The target is a DsrE/DsrF-like family protein from Euzebya, or possibly one domain of it. The site considered here spans helices, strands and adjoining loops, and the binder is a 63-residue minibinder.

Target sequence: MIASAALVLNAGSANEQTITALGLVERLVERGVTVRVFAHDEAAVLSAGTHPVARAVEGLIRKGVLGGPLQWIVETDASVALGVDGRQATGVIEGDHAELWGVVRDADLVLSVGVGS

Starting design: MTVKEAKEIFKEYSGDFLVGGKEKELLEEAAELLLEDIKDYSEETKERIIKSLSNKKVKELLN

Structure prediction before any mutation:
């Protein structure tokens, strides 16, 4: 039986919460947990090639190659609004609100990560 | 900060999504992994990070 986690991200800065969330994703994947990340709002920039953490995100996505335990999903409308829709890392999946519902519904654990408060 | 304290903060901020046996086990594993990664931060910073890990905004987005 495969455990699964969803992480819903809304912050685009390379702050302590974002870096910690990426580390948690990596640790869960290493433990055999299926992880789906849904990046909306400002988080759509995290996987874009010019962002400070994009190399780390690309590395995580490579661990999930072809049906692997990690999917990185970016909200299409957010990507377009931020001007990064053409610069998403290889392997990034574009999704909408229906994808978010599916990600949340299928997960055993749902976490959201955002700007502090 | 202890794993028990981190788990209570997670539960307070995560709401109803953390129900059931697999969810409880995964939450415990997540808290353990998280606390090891942030062990060198101040207790204030640890609390801020753990509070930011919640499903509150997910509920708002889905509604």
């Amino acid at each position: 039986m495969i455990a699964s986690a969803a992480l819903v991200l809304n912050a685009g800065s390379a702050n302590e919460q974002t870096i910690t969330a990426l580390g948690l994703v990596e640790r869960l994947v290493e433990r055999g947990v299926t992880v789906r990340v849904f990046a909306h709002d400002e988080a759509a920039v995290l996987s874009a090639g010019t962002h400070p953490v994009a190399r780390a995100v690309e590395g995580l996505i490579r661990k999930g190659v072809l049906g692997g335990p990690l999917q990185w999903i970016v909200e299409t409308d957010a990507s377009v609004a931020l001007g990064v829709d053409g610069r998403q890392a290889t392997g990034v999946i574009e999704g909408d609100h229906a994808e978010l519902w599916g990600v949340v519904r299928d997960a055993d654990l749902v976490l959201s990560v955002g700007v502090g408060s | 900060m202890t794993v028990k304290e981190a788990k209570e903060i997670f539960k307070e901020y995560s709401g109803d999504f953390l129900v059931g046996g697999k969810e409880k086990e995964l939450l415990e594993e997540a808290a353990e992994l998280l606390l090891e990664d942030i062990k060198d931060y101040s207790e204030e910073t640890k609390e801020r990070i753990i509070k930011s890990l919640s499903n509150k905004k997910v509920k708002e987005l889905l509604n």

All structures and binding outcomes here come from computation, not measurement. Each mutant alters the binder and is compared with the working design, the best so far. At the outset this is the starting design, which has no reliable modelled position on the target.

What does K22R do to binding? It changes a loop lysine whose partners are unknown.

Prediction: The mutant scores about level with the working design and is not kept. The positive charge is preserved, and the pose stays uncertain.

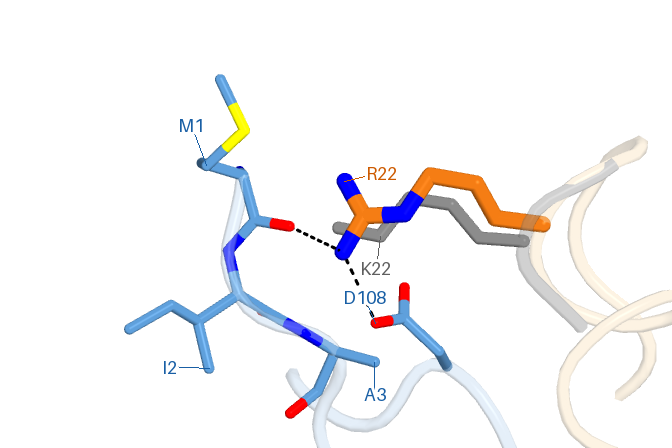
K22R beside target Met1, Ile2, Ala3 and Asp108, with the old side chain gray, the new one orange and target residues blue. Each close-up shows one of several predicted models, with close polar atoms joined by dashes; some don't hold up in repeat predictions, and the text doesn't count them.

How do L18I and L62I fare together? These leucines, in a loop and helix 4, have no established contacts.

Prediction: Binding is predicted to stay much the same, and the pair is dropped. Rearranging these hydrophobic side chains does not settle the binder.

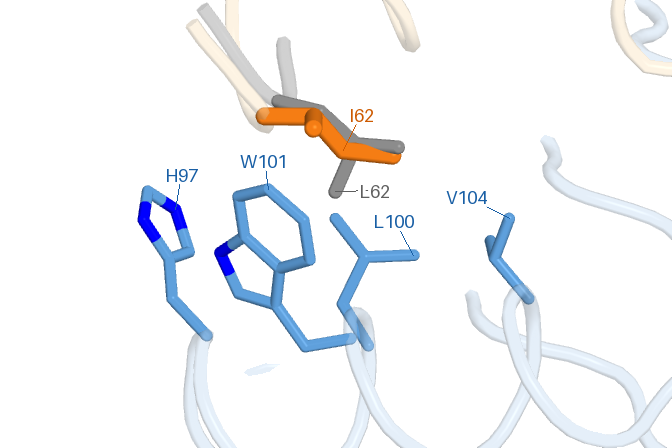
L62I with target His97, Leu100, Trp101 and Val104.

What follows from I38V, which shortens a helix 2 residue with no known partner?

Prediction: This mutant underperforms in silico and is set aside. With no trustworthy pose, contacts cannot explain why.

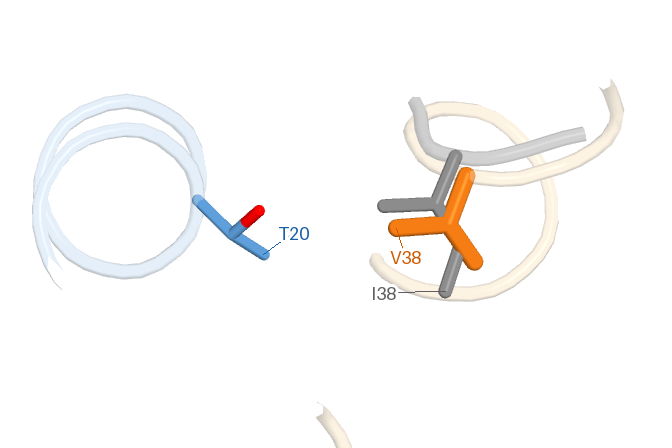
I38V near target Thr20.

How does helix 2 respond to L33I and L34H? Neither leucine has a dependable contact.

Prediction: The pair is predicted to weaken binding and is discarded. The pose remains unresolved, though a branched isoleucine and a polar histidine may suit the helix less well.

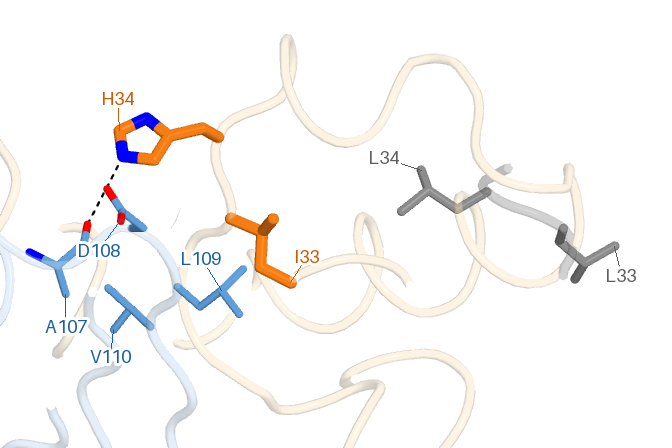
L33I and L34H with target Ala107, Asp108, Leu109 and Val110, the old binder overlaid on the new pose.

What is the effect of combining L27M, L34D, R48L and S52T? They span a loop and helices 2 and 3, with no partners established.

Prediction: The mutant comes out behind, still without a clear pose, and is dropped. Leu34 has again turned polar in a losing mutant, but its share cannot be separated out.

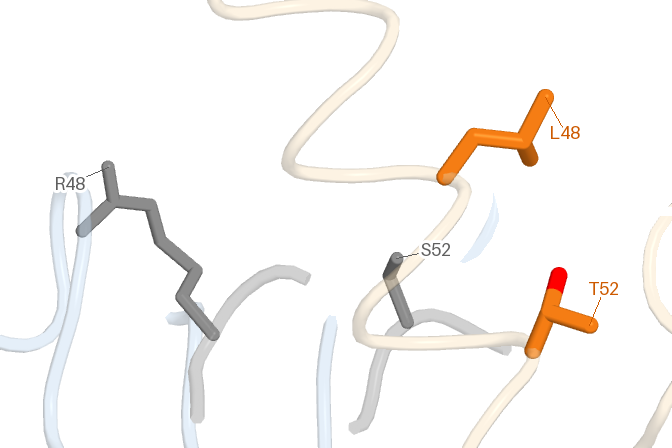
S52T and R48L, with the old binder overlaid on the new pose and no target residue close enough to draw.

Where do L33W and L61Q leave the design? The contacts of these leucines, in helices 2 and 4, are undetermined.

Prediction: They score below the working design and are not kept. One adds bulk and the other polarity, but the uncertain pose offers no explanation.

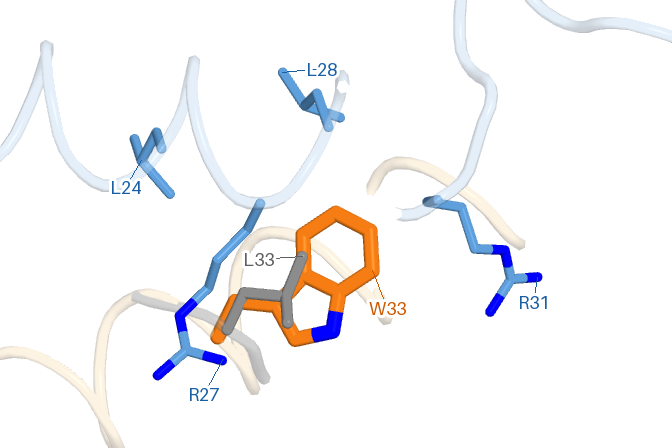
L33W with target Leu24, Arg27, Leu28 and Arg31.

What about S54V, at a loop serine with no assigned partner?

Prediction: It is predicted to weaken binding, so serine stays. The binder remains unplaced; valine may simply fit this loop less comfortably.

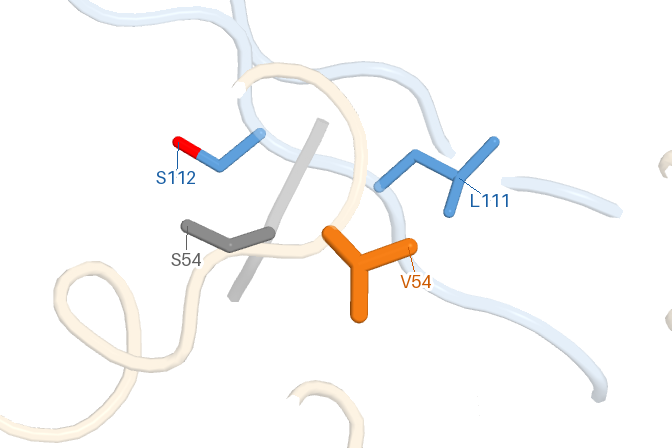
S54V beside target Leu111 and Ser112.

What happens with V19Y in a loop and T45R in helix 3? Neither original residue has a defined contact.

Prediction: The mutant outperforms in silico and becomes the working design, now with a defined pose. Binder Arg45 forms a salt bridge with target Glu16, while Tyr19 makes no consistent contact. The charge pair plausibly helps position the binder, although neither mutation is tested alone.

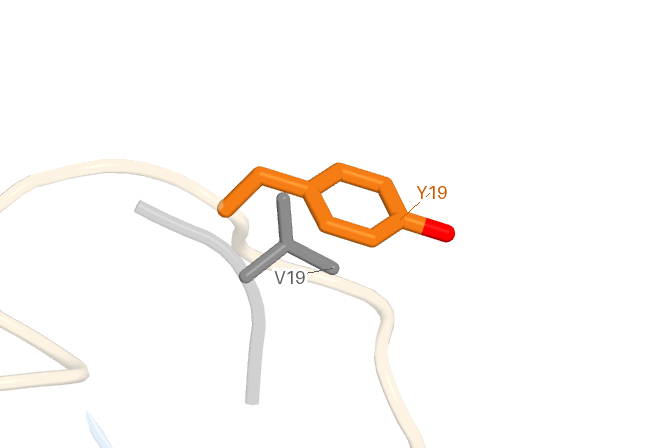
V19Y, with no target residue close enough to draw.

How do L26E and R48K compare? The binder's loop residue Leu26 rests against target Ala3, Ala5, Val33 and Leu109, and Arg48 in helix 3 forms a salt bridge with target Glu16.

Prediction: The mutant comes out behind and is dropped. Its pose is no longer reliable. Lysine keeps the positive charge, so placing glutamate against a hydrophobic patch seems the likelier cause.

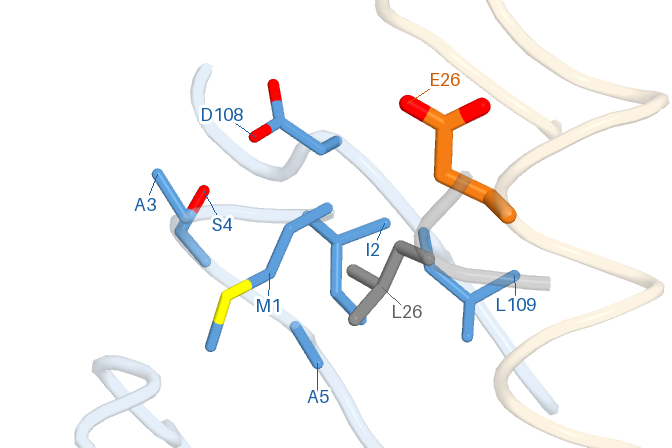
L26E with target residues including Ala3, Ala5 and Leu109.

What do L33V and D37R do in helix 2? Binder Leu33 lies against target Arg27, Leu28 and Arg31, and Asp37 forms a salt bridge with that same Arg27.

Prediction: They are predicted to weaken binding and are discarded. The pose becomes uncertain, perhaps because valine reaches less far, because the new arginine repels target Arg27, or both.

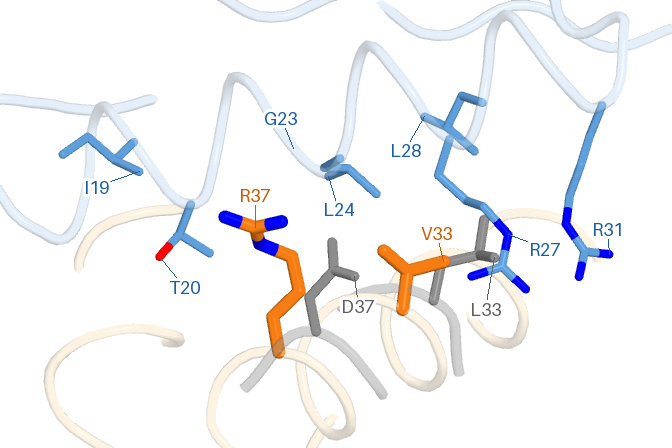
L33V and D37R with target residues including Arg27, Leu28 and Arg31.

What results from E29V, I38Q, N55H and V58W? In helix 2, Glu29 pairs with target Arg31 and Ile38 grazes target Thr20. In helix 4, Asn55 brushes target Ser112, and Val58 nestles against target Val8, Val110 and Ser112.

Prediction: The mutant scores below the working design and is not kept. No dependable pose survives. Losing a salt bridge or crowding tryptophan into a valine's space could each be responsible.

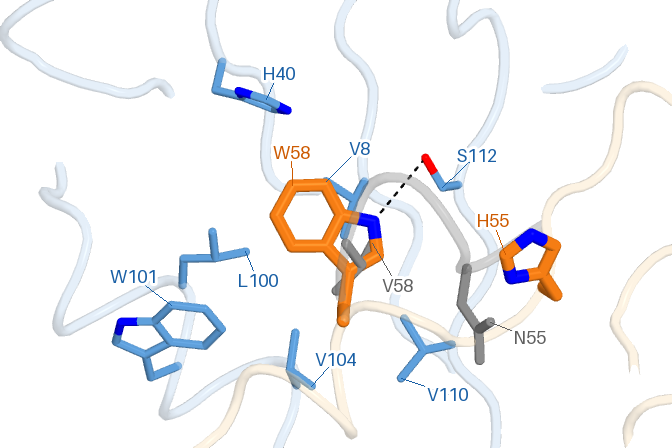
V58W and N55H with target residues including Val8, Val110 and Ser112.

How does the set L27T, E36H, D37E and I49L perform? Binder Leu27, in a loop, touches target Leu109. In helix 2, Glu36 has no consistent partner and Asp37 pairs with target Arg27. Ile49, in helix 3, meets target Glu16 and Thr20.

Prediction: The set comes out ahead, and all four mutations are carried forward. The pose shifts: Thr27 meets target Ile2, Glu37 meets target Gly23, Leu49 meets target Gln17 and Thr20, and His36 stays free. Binder Lys22 gains a hydrogen bond to the target backbone at Asp106, and Lys24 does so at Val104 and Arg105. These bonds may outweigh lost packing, including that of binder Leu26 on target Ala3 and Ala5, but no single mutation can be credited.

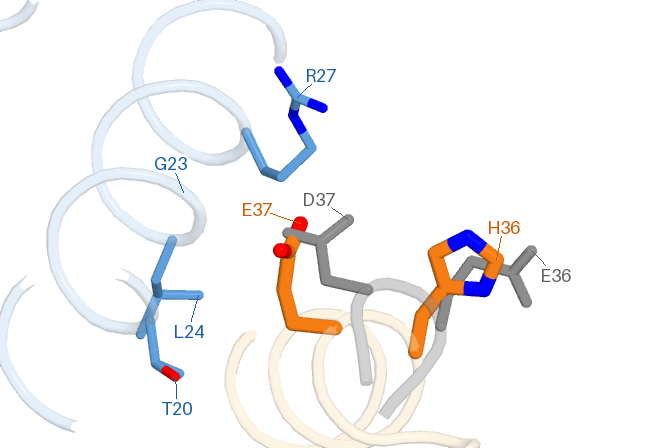
D37E and E36H with target Thr20, Gly23, Leu24 and Arg27.

What comes of L33R with L62I? Binder Leu33 covers target Leu24, Arg27, Leu28 and Arg31, while Leu62 sits against target Leu100, Trp101 and Val104.

Prediction: The mutant scores far below the working design and is dropped. Its pose is unreliable. An arginine facing leucines and other arginines is the main suspect. L62I appeared earlier in a neutral pair, but that design had no settled pose, so it is not cleared.

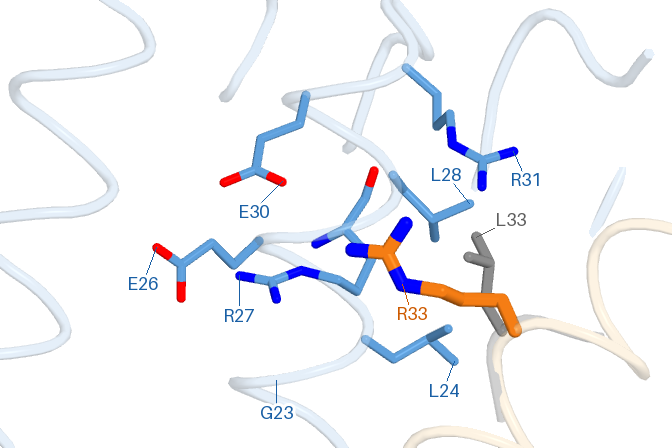
L33R, overlaid on the earlier design's pose, with target residues including Leu24, Arg27, Leu28 and Arg31.

How do E29L and Y41R affect binding? Binder Glu29 touches target Met1 and forms a salt bridge with target Arg31. Tyr41, in a loop, lies against target Glu16 and hydrogen-bonds to it.

Prediction: The pair underperforms in silico and is set aside. Leu29 contacts target Leu28 and Arg31, and Arg41 forms a salt bridge with target Glu16. However, the pose shifts: binder Phe10 leaves target Leu111, and Phe17 and Tyr19 leave target Val104. The new contacts apparently do not repay these losses.

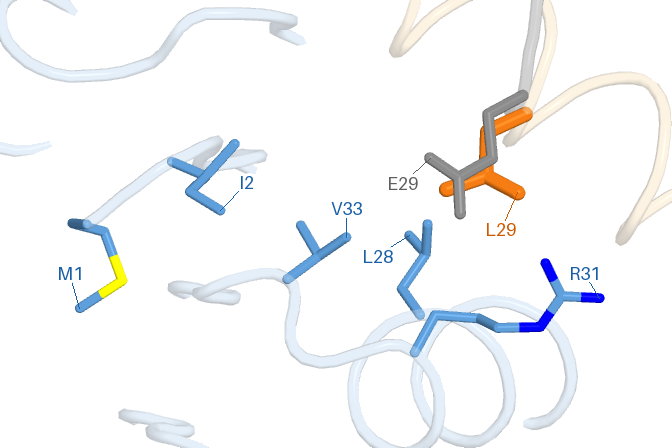
E29L with target Met1, Ile2, Leu28, Arg31 and Val33.

What does L53F do in helix 3? Binder Leu53 touches target Val113 and shares a backbone hydrogen bond with target Ser112.

Prediction: It is predicted to strengthen binding and joins the working design. Phe53 keeps both interactions and also reaches target Gln17, Thr20, Ala21 and Leu111. The larger ring probably fills space between the target's helix and strand. Elsewhere, binder Leu49 gains contact with target Glu16, and Leu33 loses target Leu24.

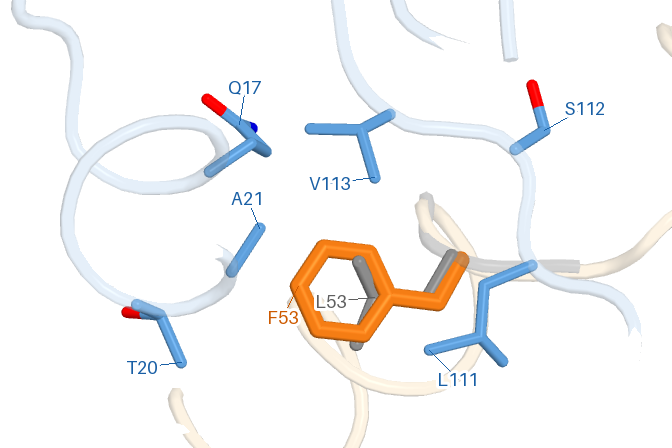
L53F with target Gln17, Thr20, Ala21, Leu111, Ser112 and Val113.

What is the effect of E12K in helix 1 and E47R in helix 3? Neither glutamate contacts the target consistently.

Prediction: The mutant scores above the working design and replaces it. Neither new side chain has a steady partner, but binder Ala30 now touches target Leu109, and Lys57 hydrogen-bonds to target Ser112 and the Val115 backbone. Any benefit seems indirect, perhaps through altered overall charge.

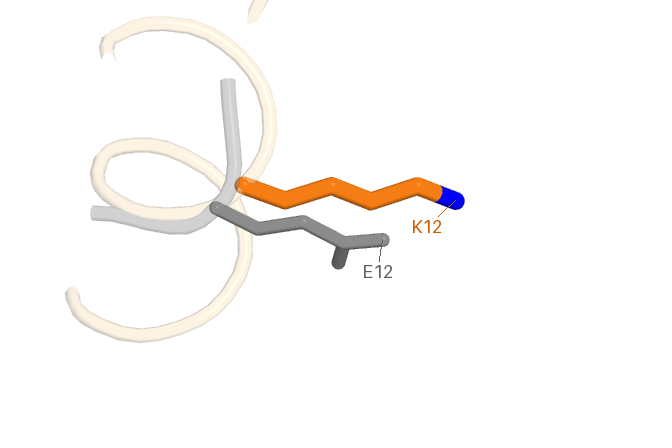
E12K, with no target residue close enough to draw.

This mutant is the best overall, carrying E12K, V19Y, L27T, E36H, D37E, T45R, E47R, I49L and L53F. It scores far above the starting design, and its interface is modelled with confidence.

Final design: MTVKEAKEIFKKYSGDFLYGGKEKELTEEAAELLLHEIKDYSEERKRRLIKSFSNKKVKELLN

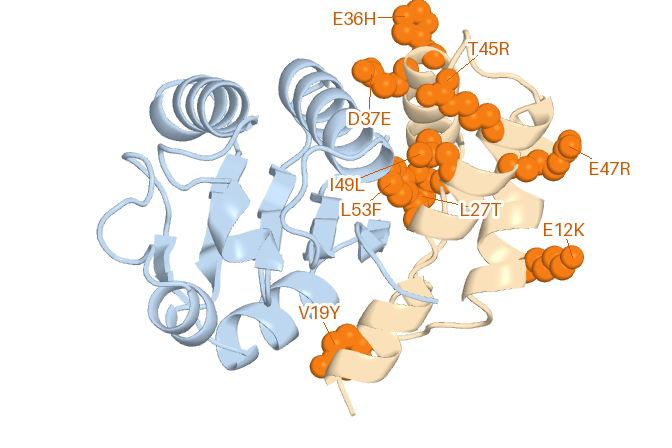
The whole final complex, with the target pale blue, the binder pale orange and side chains that differ from the start as orange spheres.

The predictions favor a binder that covers the target's helices and strands with hydrophobic side chains. The clearest evidence is for an aromatic ring at binder position 53, between target Thr20, Ala21, Leu111 and Val113, with Leu49 nearby. Binder Leu33 lies on target Leu28 and the flanking arginines, and compact Val58 fits against target Val8 and Val110. Binder Leu61 and Leu62 cover target Leu100 and Trp101, while Phe10 meets target Leu111, and Phe17 and Tyr19 meet target Val104.

Around this packing, the models favor complementary charges: binder Arg45 for target Glu16, Glu37 for target Arg27, and Lys22 for target Asp108. Binder Lys24 and Lys57 supply hydrogen bonds to the backbone around target Arg105 and Val115.

The predictions disfavor positive charge at binder positions 33 and 37, an acid at 26, a bulky residue at 58, and new salt bridges that come with lost aromatic packing. Each of these warnings rests on mutants with several mutations, so each remains an inference.